# Editing an antibody Fv against a molybdopterin synthase sulfur carrier subunit

The target was the molybdopterin synthase sulfur carrier subunit from Verrucomicrobiae.

Target sequence, whose residues carry no prefix: MTVRVLFFSVLRDITGCDQTDLSCAPDATLGTLLQQLQDRWPALRDWDPSLLLAIDCDYAQRDAPLHPGCEVAIMPPVQGG

Starting Fv, numbered sequentially along its heavy (H:) and light (L:) chains: VH: QVQLQESGPGLVKPSETLSLTCTVSGFSILDHWHHWVRQAPGKGLEWLGVILPGIDPSYNTPFTSRLTISVDTSKNQFSLKLSSVTAADTAVYYCARTGNSVIKHWGQGTLVTVSS VL: EIVLTQSPDFQSVTPKEKVTITCRASQSVYTKLHWYQQKPDQSPKLLIKHASTLQSGIPSRFSGSGSGTDFTLTINSLEAEDAATYYCQQLSSLSATFGQGTKLEIK

In silico complex, binder last:
């Protein structure tokens, strides 16, 4: 399945793009997607414990399943929190 | 109980800035994506933009030069400012929140009239 | 920008009839197409998310179908209380759009 990943703030400097489309397994989760992204951009691993994740503008946990055409936001932590 | 409520002046003069605030309760503004949507009298819904605290807002393209959406986490509020208004900006303005990956929770709306 | 075009703009219908409203997207939105009902002087109310998932508390006479670019909202035996304006909506790349709306009136 195809998903779209949106990068924000300093994470765009790591990836060199605002967004990218990725092919994922039908049973992919946010967690497996994040590993895919970290394999492509290793510097994302330095952020991993602090990353905020959302699917279609709704916060989600790493075990959340992905859906065809969903848009995953990868965000640095909110300042102050 | 999830609640959103719009507040601000109901009348704005042409060329001035329309300014609205949405006060939320029953949840933390930090935890959700928030939207502004408007509806001119007798017309359809028009999406204006979305914000998540700590992330730059995303605006509907025609409004990028006039629209600012901001958040005040200490007051559990987010705001809309639309500069250089004309009569075409007369509308009911709604604030709204994402739930279950869709815009689900809406304020009651507030009418803003742009008139001399 | 993804444009959503609804059809019809307006329909006057008799109670208990089946009503079909269509929404066409200018490019694929997969199944990320949502339907709202708005009654006069009220906020929009979510009916169906993700093309076909009926929301809690919405009568089962409402259903949705479609994927890609072509979507349908169906009301299977219209009730008088269903007189309202209906909107389709999508959100892609942090940019949302609504269809222009379909107004249903009851004869």
């Amino acid at each position: 399945m195809t998903v779209r990943v949106l990068f924000f703030s300093v994470l765009r400097d790591i990836t060199g793009c605002d967004q990218t489309d990725l092919s994922c397994a039908p049973d992919a989760t946010l967690g497996t997607l994040l590993q895919q992204l970290q394999d492509r951009w290793p510097a994302l691993r330095d952020w991993d414990p602090s990353l905020l994740l959302a699917i279609d503008c709704d916060y989600a946990q790493r075990d959340a399943p992905l859906h065809p055409g969903c848009e995953v936001a990868i965000m640095p932590p909110v300042q102050g929190g | 109980q999830v609640q959103l409520q719009e507040s601000g002046p109901g009348l704005v003069k042409p060329s001035e800035t329309l300014s609205l605030t949405c006060t939320v309760s029953g949840f933390s503004i930090l935890d959700h994506w928030h939207h502004w949507v408007r509806q001119a009298p007798g017309k359809g819904l028009e999406w204006l933009g979305v914000i998540l605290p700590g992330i730059d807002p995303s605006y509907n393209t025609p409004f990028t030069s006039r629209l600012t959406i901001s958040v005040d986490t200490s007051k559990n509020q987010f705001s809309l400012k639309l500069s250089s208004v004309t009569a075409a900006d007369t509308a009911v303005y709604y604030c709204a929140r994402t739930g279950n990956s869709v815009i689900k929770h809406w304020g009651q709306g507030t009418l803003v009239t742009v008139s001399s | 920008e993804i444009v959503l075009t609804q059809s019809p703009d307006f329909q006057s219908v008799t109670p208990k009839e089946k009503v079909t409203i269509t929404c066409r997207a200018s490019q694929s939105v997969y199944t990320k197409l949502h339907w709202y009902q708005q009654k006069p002087d009220q906020s929009p109310k979510l009916l169906i998310k993700h093309a076909s998932t009926l929301q809690s508390g919405i009568p089962s006479r409402f259903s949705g179908s479609g994927s890609g670019t072509d979507f349908t909202l169906t009301i299977n035996s219209l009730e008088a209380e269903d007189a309202a304006t209906y909107y389709c909506q999508q959100l892609s790349s942090l940019s949302a759009t609504f269809g222009q709306g379909t107004k249903l009136e009851i004869k």

All structures and binding effects described here were computed, not measured.

## Candidate 1

According to the prediction, phenylalanine in place of H:Leu52 and isoleucine in place of L:Ser93 made the binder better at holding the target. The phenylalanine kept the leucine's partners, Tyr59 and Met75. The isoleucine traded side-chain hydrogen bonds to Arg4 and Glu71 for packing against Leu6, Asp56, Cys57, Glu71 and Ala73, keeping the backbone bond to Glu71. Covering this partly apolar patch plausibly helped, though neither edit was tested alone. This design became the parent.

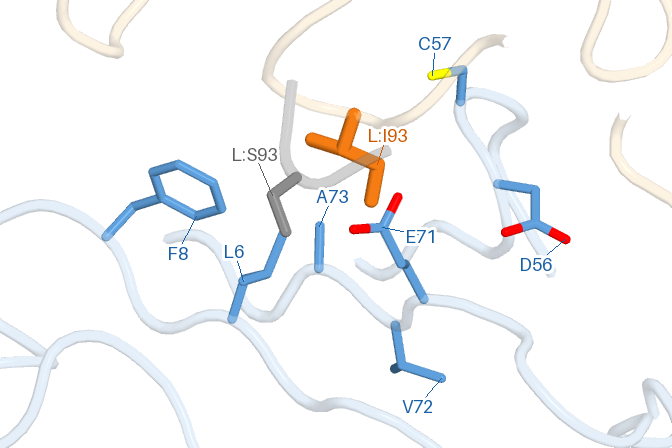
Isoleucine (orange) in place of L:Ser93 (gray, old binder overlaid on the new pose), with target residues including Leu6, Glu71 and Ala73 in blue. Each close-up shows one of several predicted models, with close polar atoms joined by dashes; some don't hold up in repeat predictions, and the text doesn't count them.

## Candidate 2

My read of the prediction for arginine in place of H:Phe52, leucine in place of H:Ile55 and glutamate in place of H:Gly99 was probably no real difference. The arginine lost Met75 and only grazed Tyr59, the leucine kept Phe8 and Met75, and position 99 still hardly reached Asp58. New contacts from H:Trp33 and H:Pro53 to Tyr59 may have offset the losses. The parent stayed.

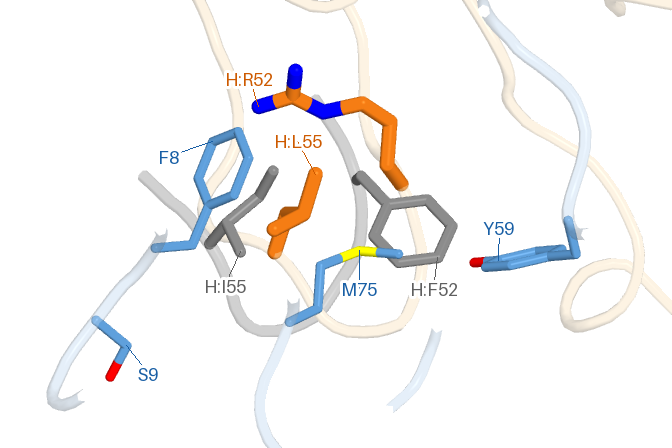
Leucine in place of H:Ile55 and arginine in place of H:Phe52, with Phe8, Tyr59 and Met75.

## Candidate 3

Owing to alanine in place of H:Pro53, the modelled complex strengthened. The proline had only brushed Val78, and the alanine brushed Val78 and Tyr59, so the contacts explained little. Removing proline's backbone constraint may have let CDR-H2 settle more comfortably. The edit was carried forward.

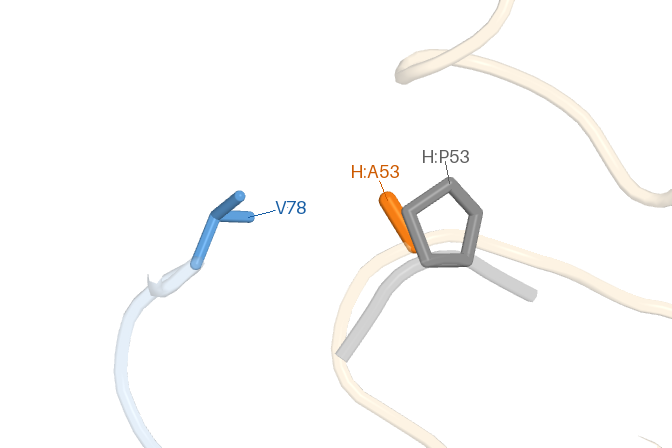
Alanine in place of H:Pro53, with Val78.

## Candidate 4

The prediction was that tyrosine in place of L:Leu94 made the binder far worse at holding the target. The leucine had rested on Phe8, whereas the tyrosine lay against Leu6, and L:Ile93 picked up Phe8. A rigid ring with a hydroxyl perhaps fitted this apolar surface poorly, though the contact changes looked modest for such a loss. The leucine was retained.

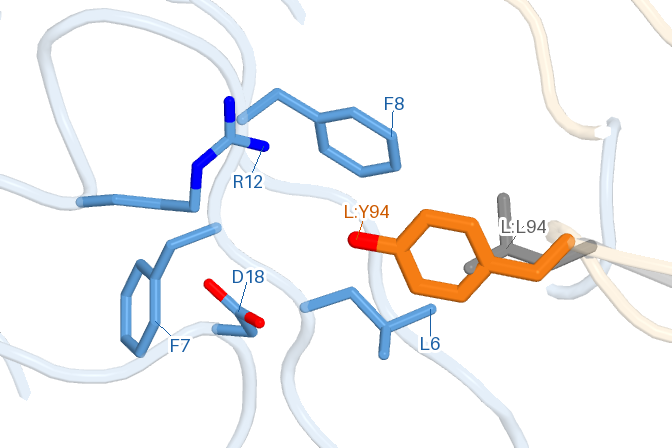
Tyrosine in place of L:Leu94, with Leu6, Phe8 and Arg12.

## Candidate 5

I read the prediction for tyrosine in place of H:Asn100 and tryptophan in place of H:Ser101 as a large loss in affinity. Position 100 gave up its backbone hydrogen bond to Asp58. The serine had bonded twice to Asp58 and once to the Asp56 backbone; the tryptophan lay against both residues but bonded once to Asp58 and once to the Ile55 backbone. H:Trp33 lost Ala54 and L:Leu91 lost Cys57, suggesting that the two rings crowded the interface. Neither edit was kept.

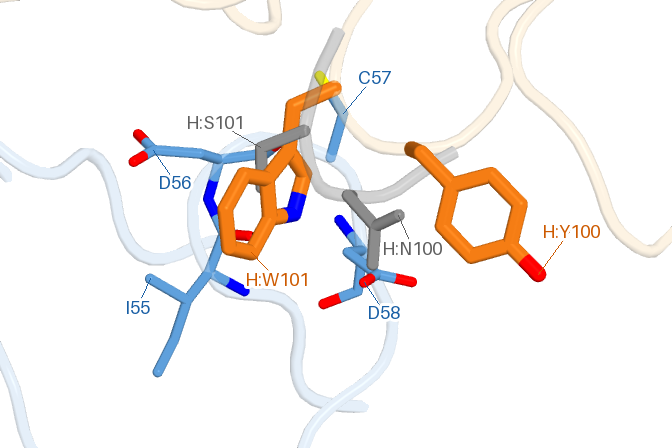
Tryptophan in place of H:Ser101 and tyrosine in place of H:Asn100, with target residues Ile55 through Asp58.

## Candidate 6

With tyrosine in place of H:Trp33, the modelled complex weakened greatly. The indole had spanned Ala54, Cys57, Tyr59 and Met75. The smaller ring kept the first three but missed Met75, and L:Ile93 slipped off Leu6. This single edit suggested that the site needed tryptophan's breadth as well as its aromatic character. The parent stood.

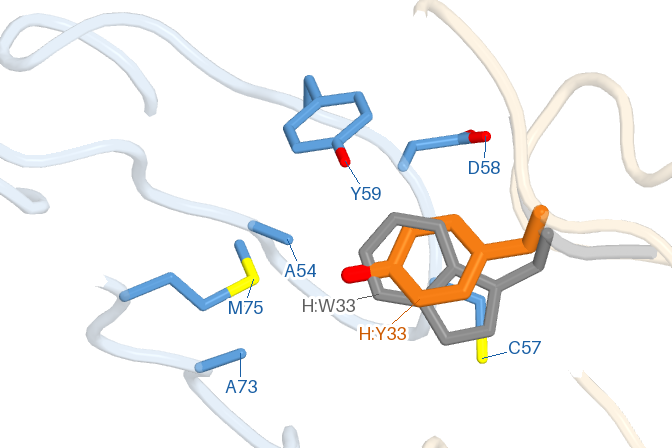
Tyrosine in place of H:Trp33, with Ala54, Cys57, Tyr59 and Met75.

## Candidate 7

According to the prediction, arginine in place of H:Ser101 and asparagine in place of L:Lys32 loosened the binder's hold. The arginine gained a salt bridge to Asp56 and a hydrogen bond to His67 but lacked the serine's bonds to Asp58. The asparagine still bonded to the Gly69 backbone but, being neutral, could not replace the lysine's salt bridge to Glu71. Either loss could have been responsible, and both edits were dropped.

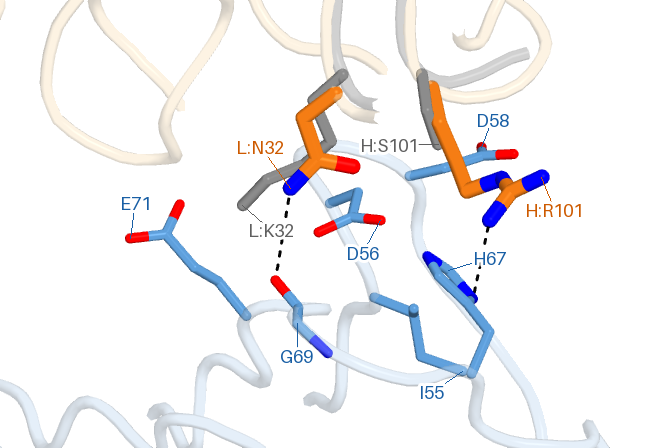
Arginine in place of H:Ser101 and asparagine in place of L:Lys32, with Asp56, Asp58, His67 and Glu71.

## Candidate 8

My read on lysine in place of L:Leu94, going by the prediction, was probably a loss in affinity. The lysine still leaned on Phe8, and the binder's H:Asp56 gained a salt bridge to the target's Arg12. The contacts therefore did not explain the result; the cost of putting a charge beside an apolar patch might. The parent was unchanged.

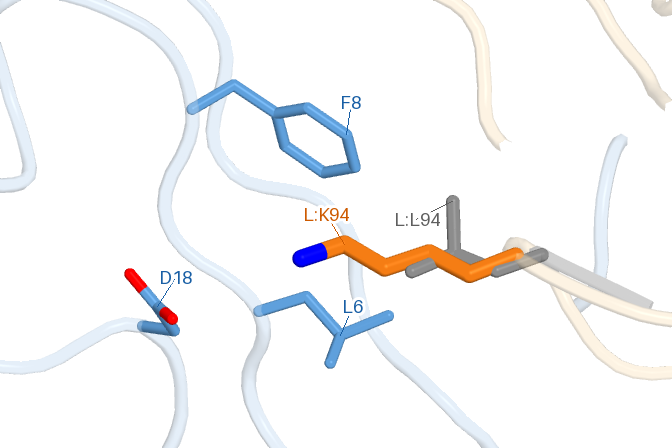
Lysine in place of L:Leu94, with Leu6, Phe8 and Asp18.

## Candidate 9

Owing to phenylalanine in place of H:Leu30, glutamate in place of H:Asn100 and glutamine in place of L:Ser92, the predicted complex strengthened. Position 30 exchanged a backbone hydrogen bond to Tyr59 for contact with Val78, while position 100 kept its backbone bond to Asp58. The longer glutamine settled against Glu71, which the serine had scarcely reached. H:Ala53 gained packing with Tyr59, although H:Trp33 lost Ala54. Broader coverage may have helped, but no edit could be singled out. All three were carried forward.

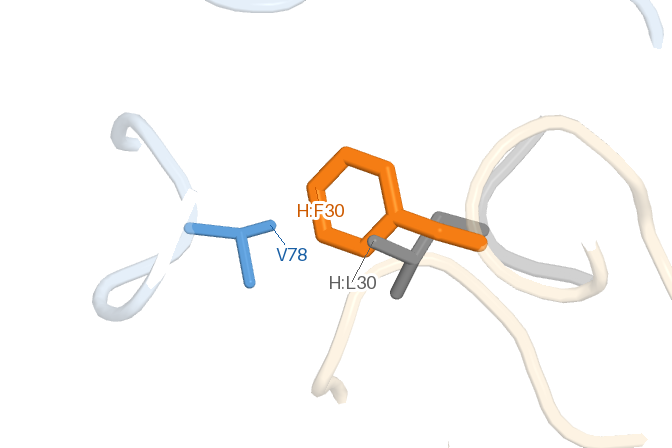
Phenylalanine in place of H:Leu30, with Val78.

## Candidate 10

Arginine in place of H:Ser101, asparagine in place of L:Gln92 and leucine in place of L:Ile93 were predicted to make the binder much worse at holding the target. The arginine again reached Asp56 and His67, and the asparagine stayed against Glu71. The leucine touched Phe8 and Asp56 but left Cys57, while H:Phe52 lost Phe8, H:Ala53 its packing with Tyr59, and L:Leu94 lost Leu6. The new contacts seemed to come at the neighbours' expense. The parent remained.

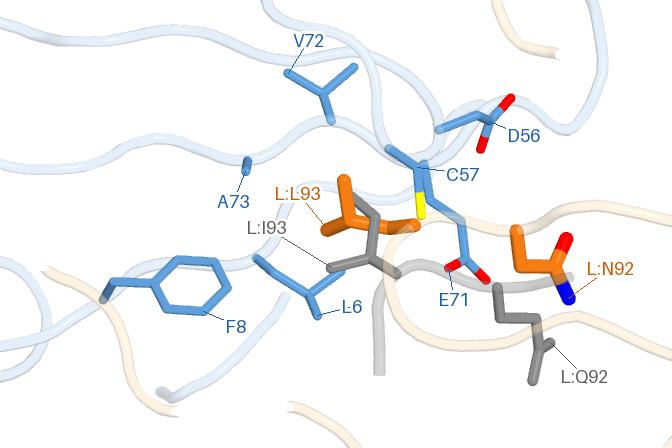
Leucine in place of L:Ile93 and asparagine in place of L:Gln92, with Leu6, Phe8 and Glu71.

## Candidate 11

For tyrosine in place of H:Ala53, valine in place of L:Lys32 and tyrosine in place of L:Ile93, I read the prediction as a severe loss in affinity. No reliable pose emerged, leaving only the old contacts to reason from. Valine could not supply the lysine's salt bridge to Asp56, and the tyrosines may have been too bulky where alanine had met Tyr59 and isoleucine had met Leu6 and Ala73. The edits were discarded.

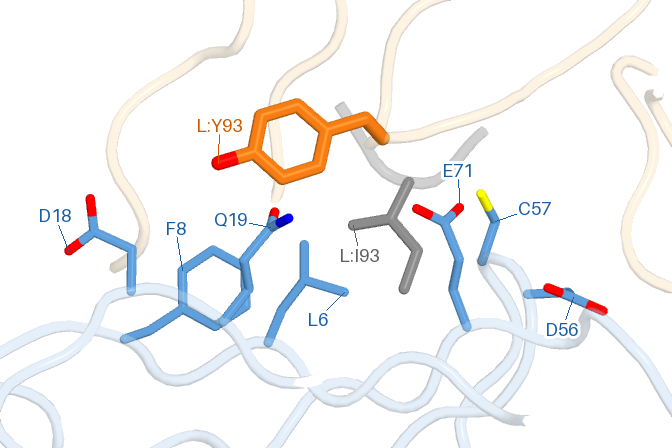
Tyrosine in place of L:Ile93, overlaid on the parent's pose, with Leu6, Phe8, Cys57 and Glu71.

## Candidate 12

With tyrosine in place of H:Trp33, valine in place of H:Phe52 and tyrosine in place of H:Ile55, the computed complex weakened sharply. Position 33 kept only Cys57, the valine fell short of phenylalanine's packing with Phe8 and Met75, and H:Ala53 let go of Tyr59. H:Tyr55 kept Phe8 and Met75 and added Pro76 and Val78, apparently too little compensation. The result agreed with candidate 6, and the parent stayed.

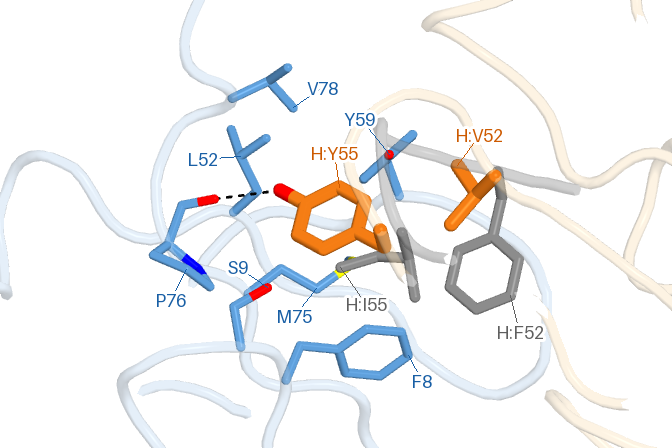
Tyrosine in place of H:Ile55 and valine in place of H:Phe52, with Phe8, Tyr59, Met75 and Pro76.

## Candidate 13

According to the prediction, methionine in place of H:Ile103, threonine in place of L:Ser52 and valine in place of L:Leu91 improved the binder's hold. The first two positions had no consistent target contact before or after. The shorter valine drew back from Cys57, while H:Ser101 came against that residue and bonded to its backbone instead of Asp56's. H:Phe30 lost Val78, and H:Glu100 its bond to Asp58. Trimming position 91 may have made room for CDR-H3, but the contacts did not clearly explain the gain. This candidate became the parent.

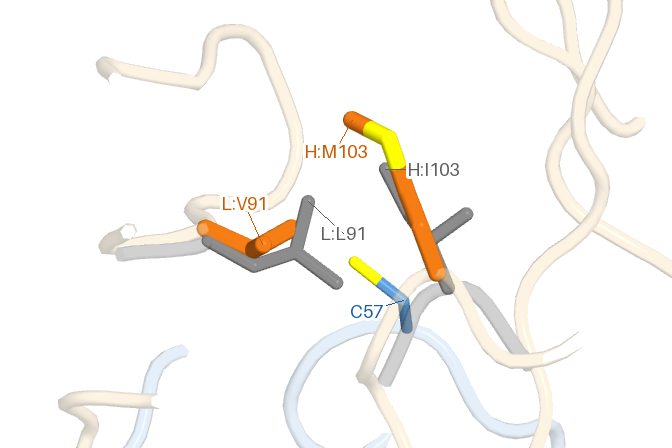
Valine in place of L:Leu91 and methionine in place of H:Ile103, with Cys57.

## Candidate 14

My read on leucine in place of H:Phe30, proline in place of H:Ala53 and serine in place of L:Ile93 was a large drop in predicted affinity. The binder could not be placed with confidence. All three edits restored starting residues, two at positions that had met Tyr59 and one that had covered Leu6, Asp56, Glu71 and Ala73. That supported the parent's residues as a group, and they were kept.

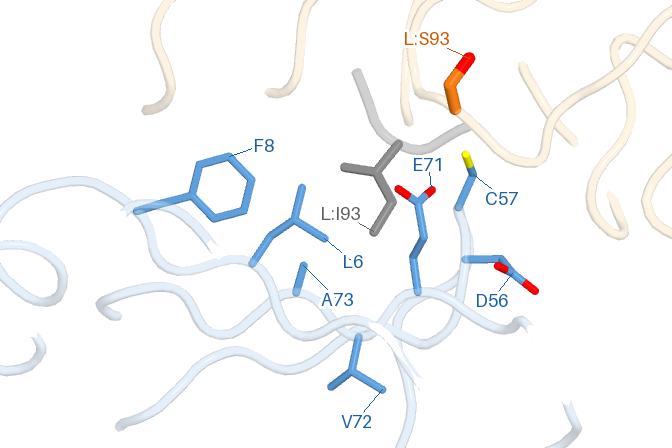
Serine in place of L:Ile93, overlaid on the parent's pose, with Leu6, Glu71 and Ala73.

## Candidate 15

Owing to isoleucine in place of H:Phe30, valine in place of H:Thr98 and valine in place of L:Gln55, the modelled complex became far weaker, with no dependable pose. In the parent, the H:Phe30 backbone had bonded to Tyr59, H:Thr98 had touched Cys57, and L:Gln55 had made no steady contact. Those contacts did not explain the loss; removing two polar groups may have disturbed the Fv's own loops. None of the edits was adopted.

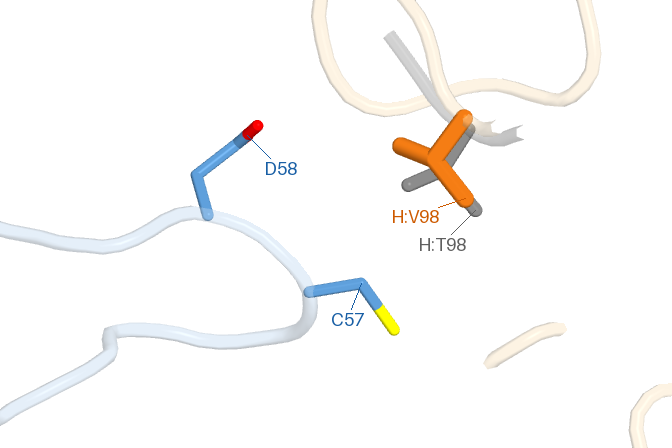
Valine in place of H:Thr98, overlaid on the parent's pose, with Cys57 and Asp58.

## Candidate 16

By prediction, isoleucine in place of H:Gly54, proline in place of H:Ile55 and serine in place of L:Tyr30 left the binder far less able to hold the target. The pose was again uncertain. Losing glycine's flexibility beside a new proline could have distorted the loop that met Phe8 and Met75, and serine offered little to replace the ring against Pro68 and Gly69. The parent stood.

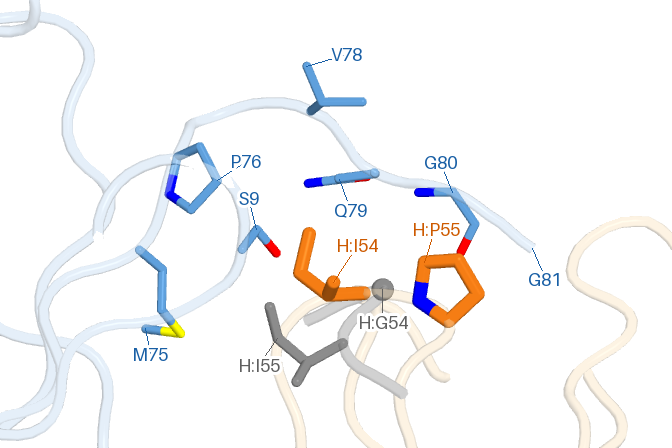
Isoleucine in place of H:Gly54 and proline in place of H:Ile55, overlaid on the parent's pose, with Met75, Pro76 and Val78.

## What this target wants from a binder

Candidate 13 was the best overall, carrying the edits of candidates 1, 3, 9 and 13. It had a confidently modelled interface and was predicted to bind far better than the start.

Final Fv: VH: QVQLQESGPGLVKPSETLSLTCTVSGFSIFDHWHHWVRQAPGKGLEWLGVIFAGIDPSYNTPFTSRLTISVDTSKNQFSLKLSSVTAADTAVYYCARTGESVMKHWGQGTLVTVSS VL: EIVLTQSPDFQSVTPKEKVTITCRASQSVYTKLHWYQQKPDQSPKLLIKHATTLQSGIPSRFSGSGSGTDFTLTINSLEAEDAATYYCQQVQILSATFGQGTKLEIK

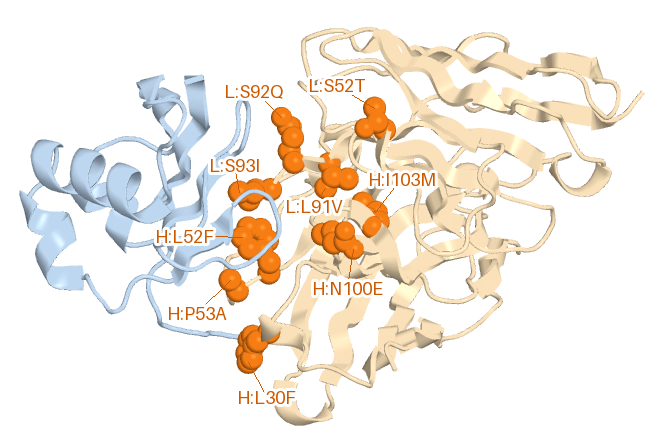
The final complex, with the target pale blue, the binder pale orange and side chains that differ from the start as orange spheres.

The predictions favored well-fitted apolar side chains: a broad tryptophan at H:33 over Ala54, Cys57 and Tyr59, H:Phe52 and H:Ile55 on Phe8 and Met75, and aliphatic L:Ile93 and L:Leu94 across Leu6, Phe8 and Ala73. L:Tyr30 covered Pro68 and Gly69, and alanine was preferred to proline at H:53.

At the acidic residues, the favored design used a small hydrogen-bonding H:Ser101 for Asp58, a positive L:Lys32 for Asp56 and L:Gln92 against Glu71. Only H:33, H:53 and L:94 were tested singly, so the other preferences were less certain.

The predictions argued against tyrosine at H:33 and tyrosine or lysine at L:94. They also disfavored combinations that put bulk at H:101, removed the charge at L:32, replaced the isoleucine at L:93 or stiffened CDR-H2 at H:54 and H:55.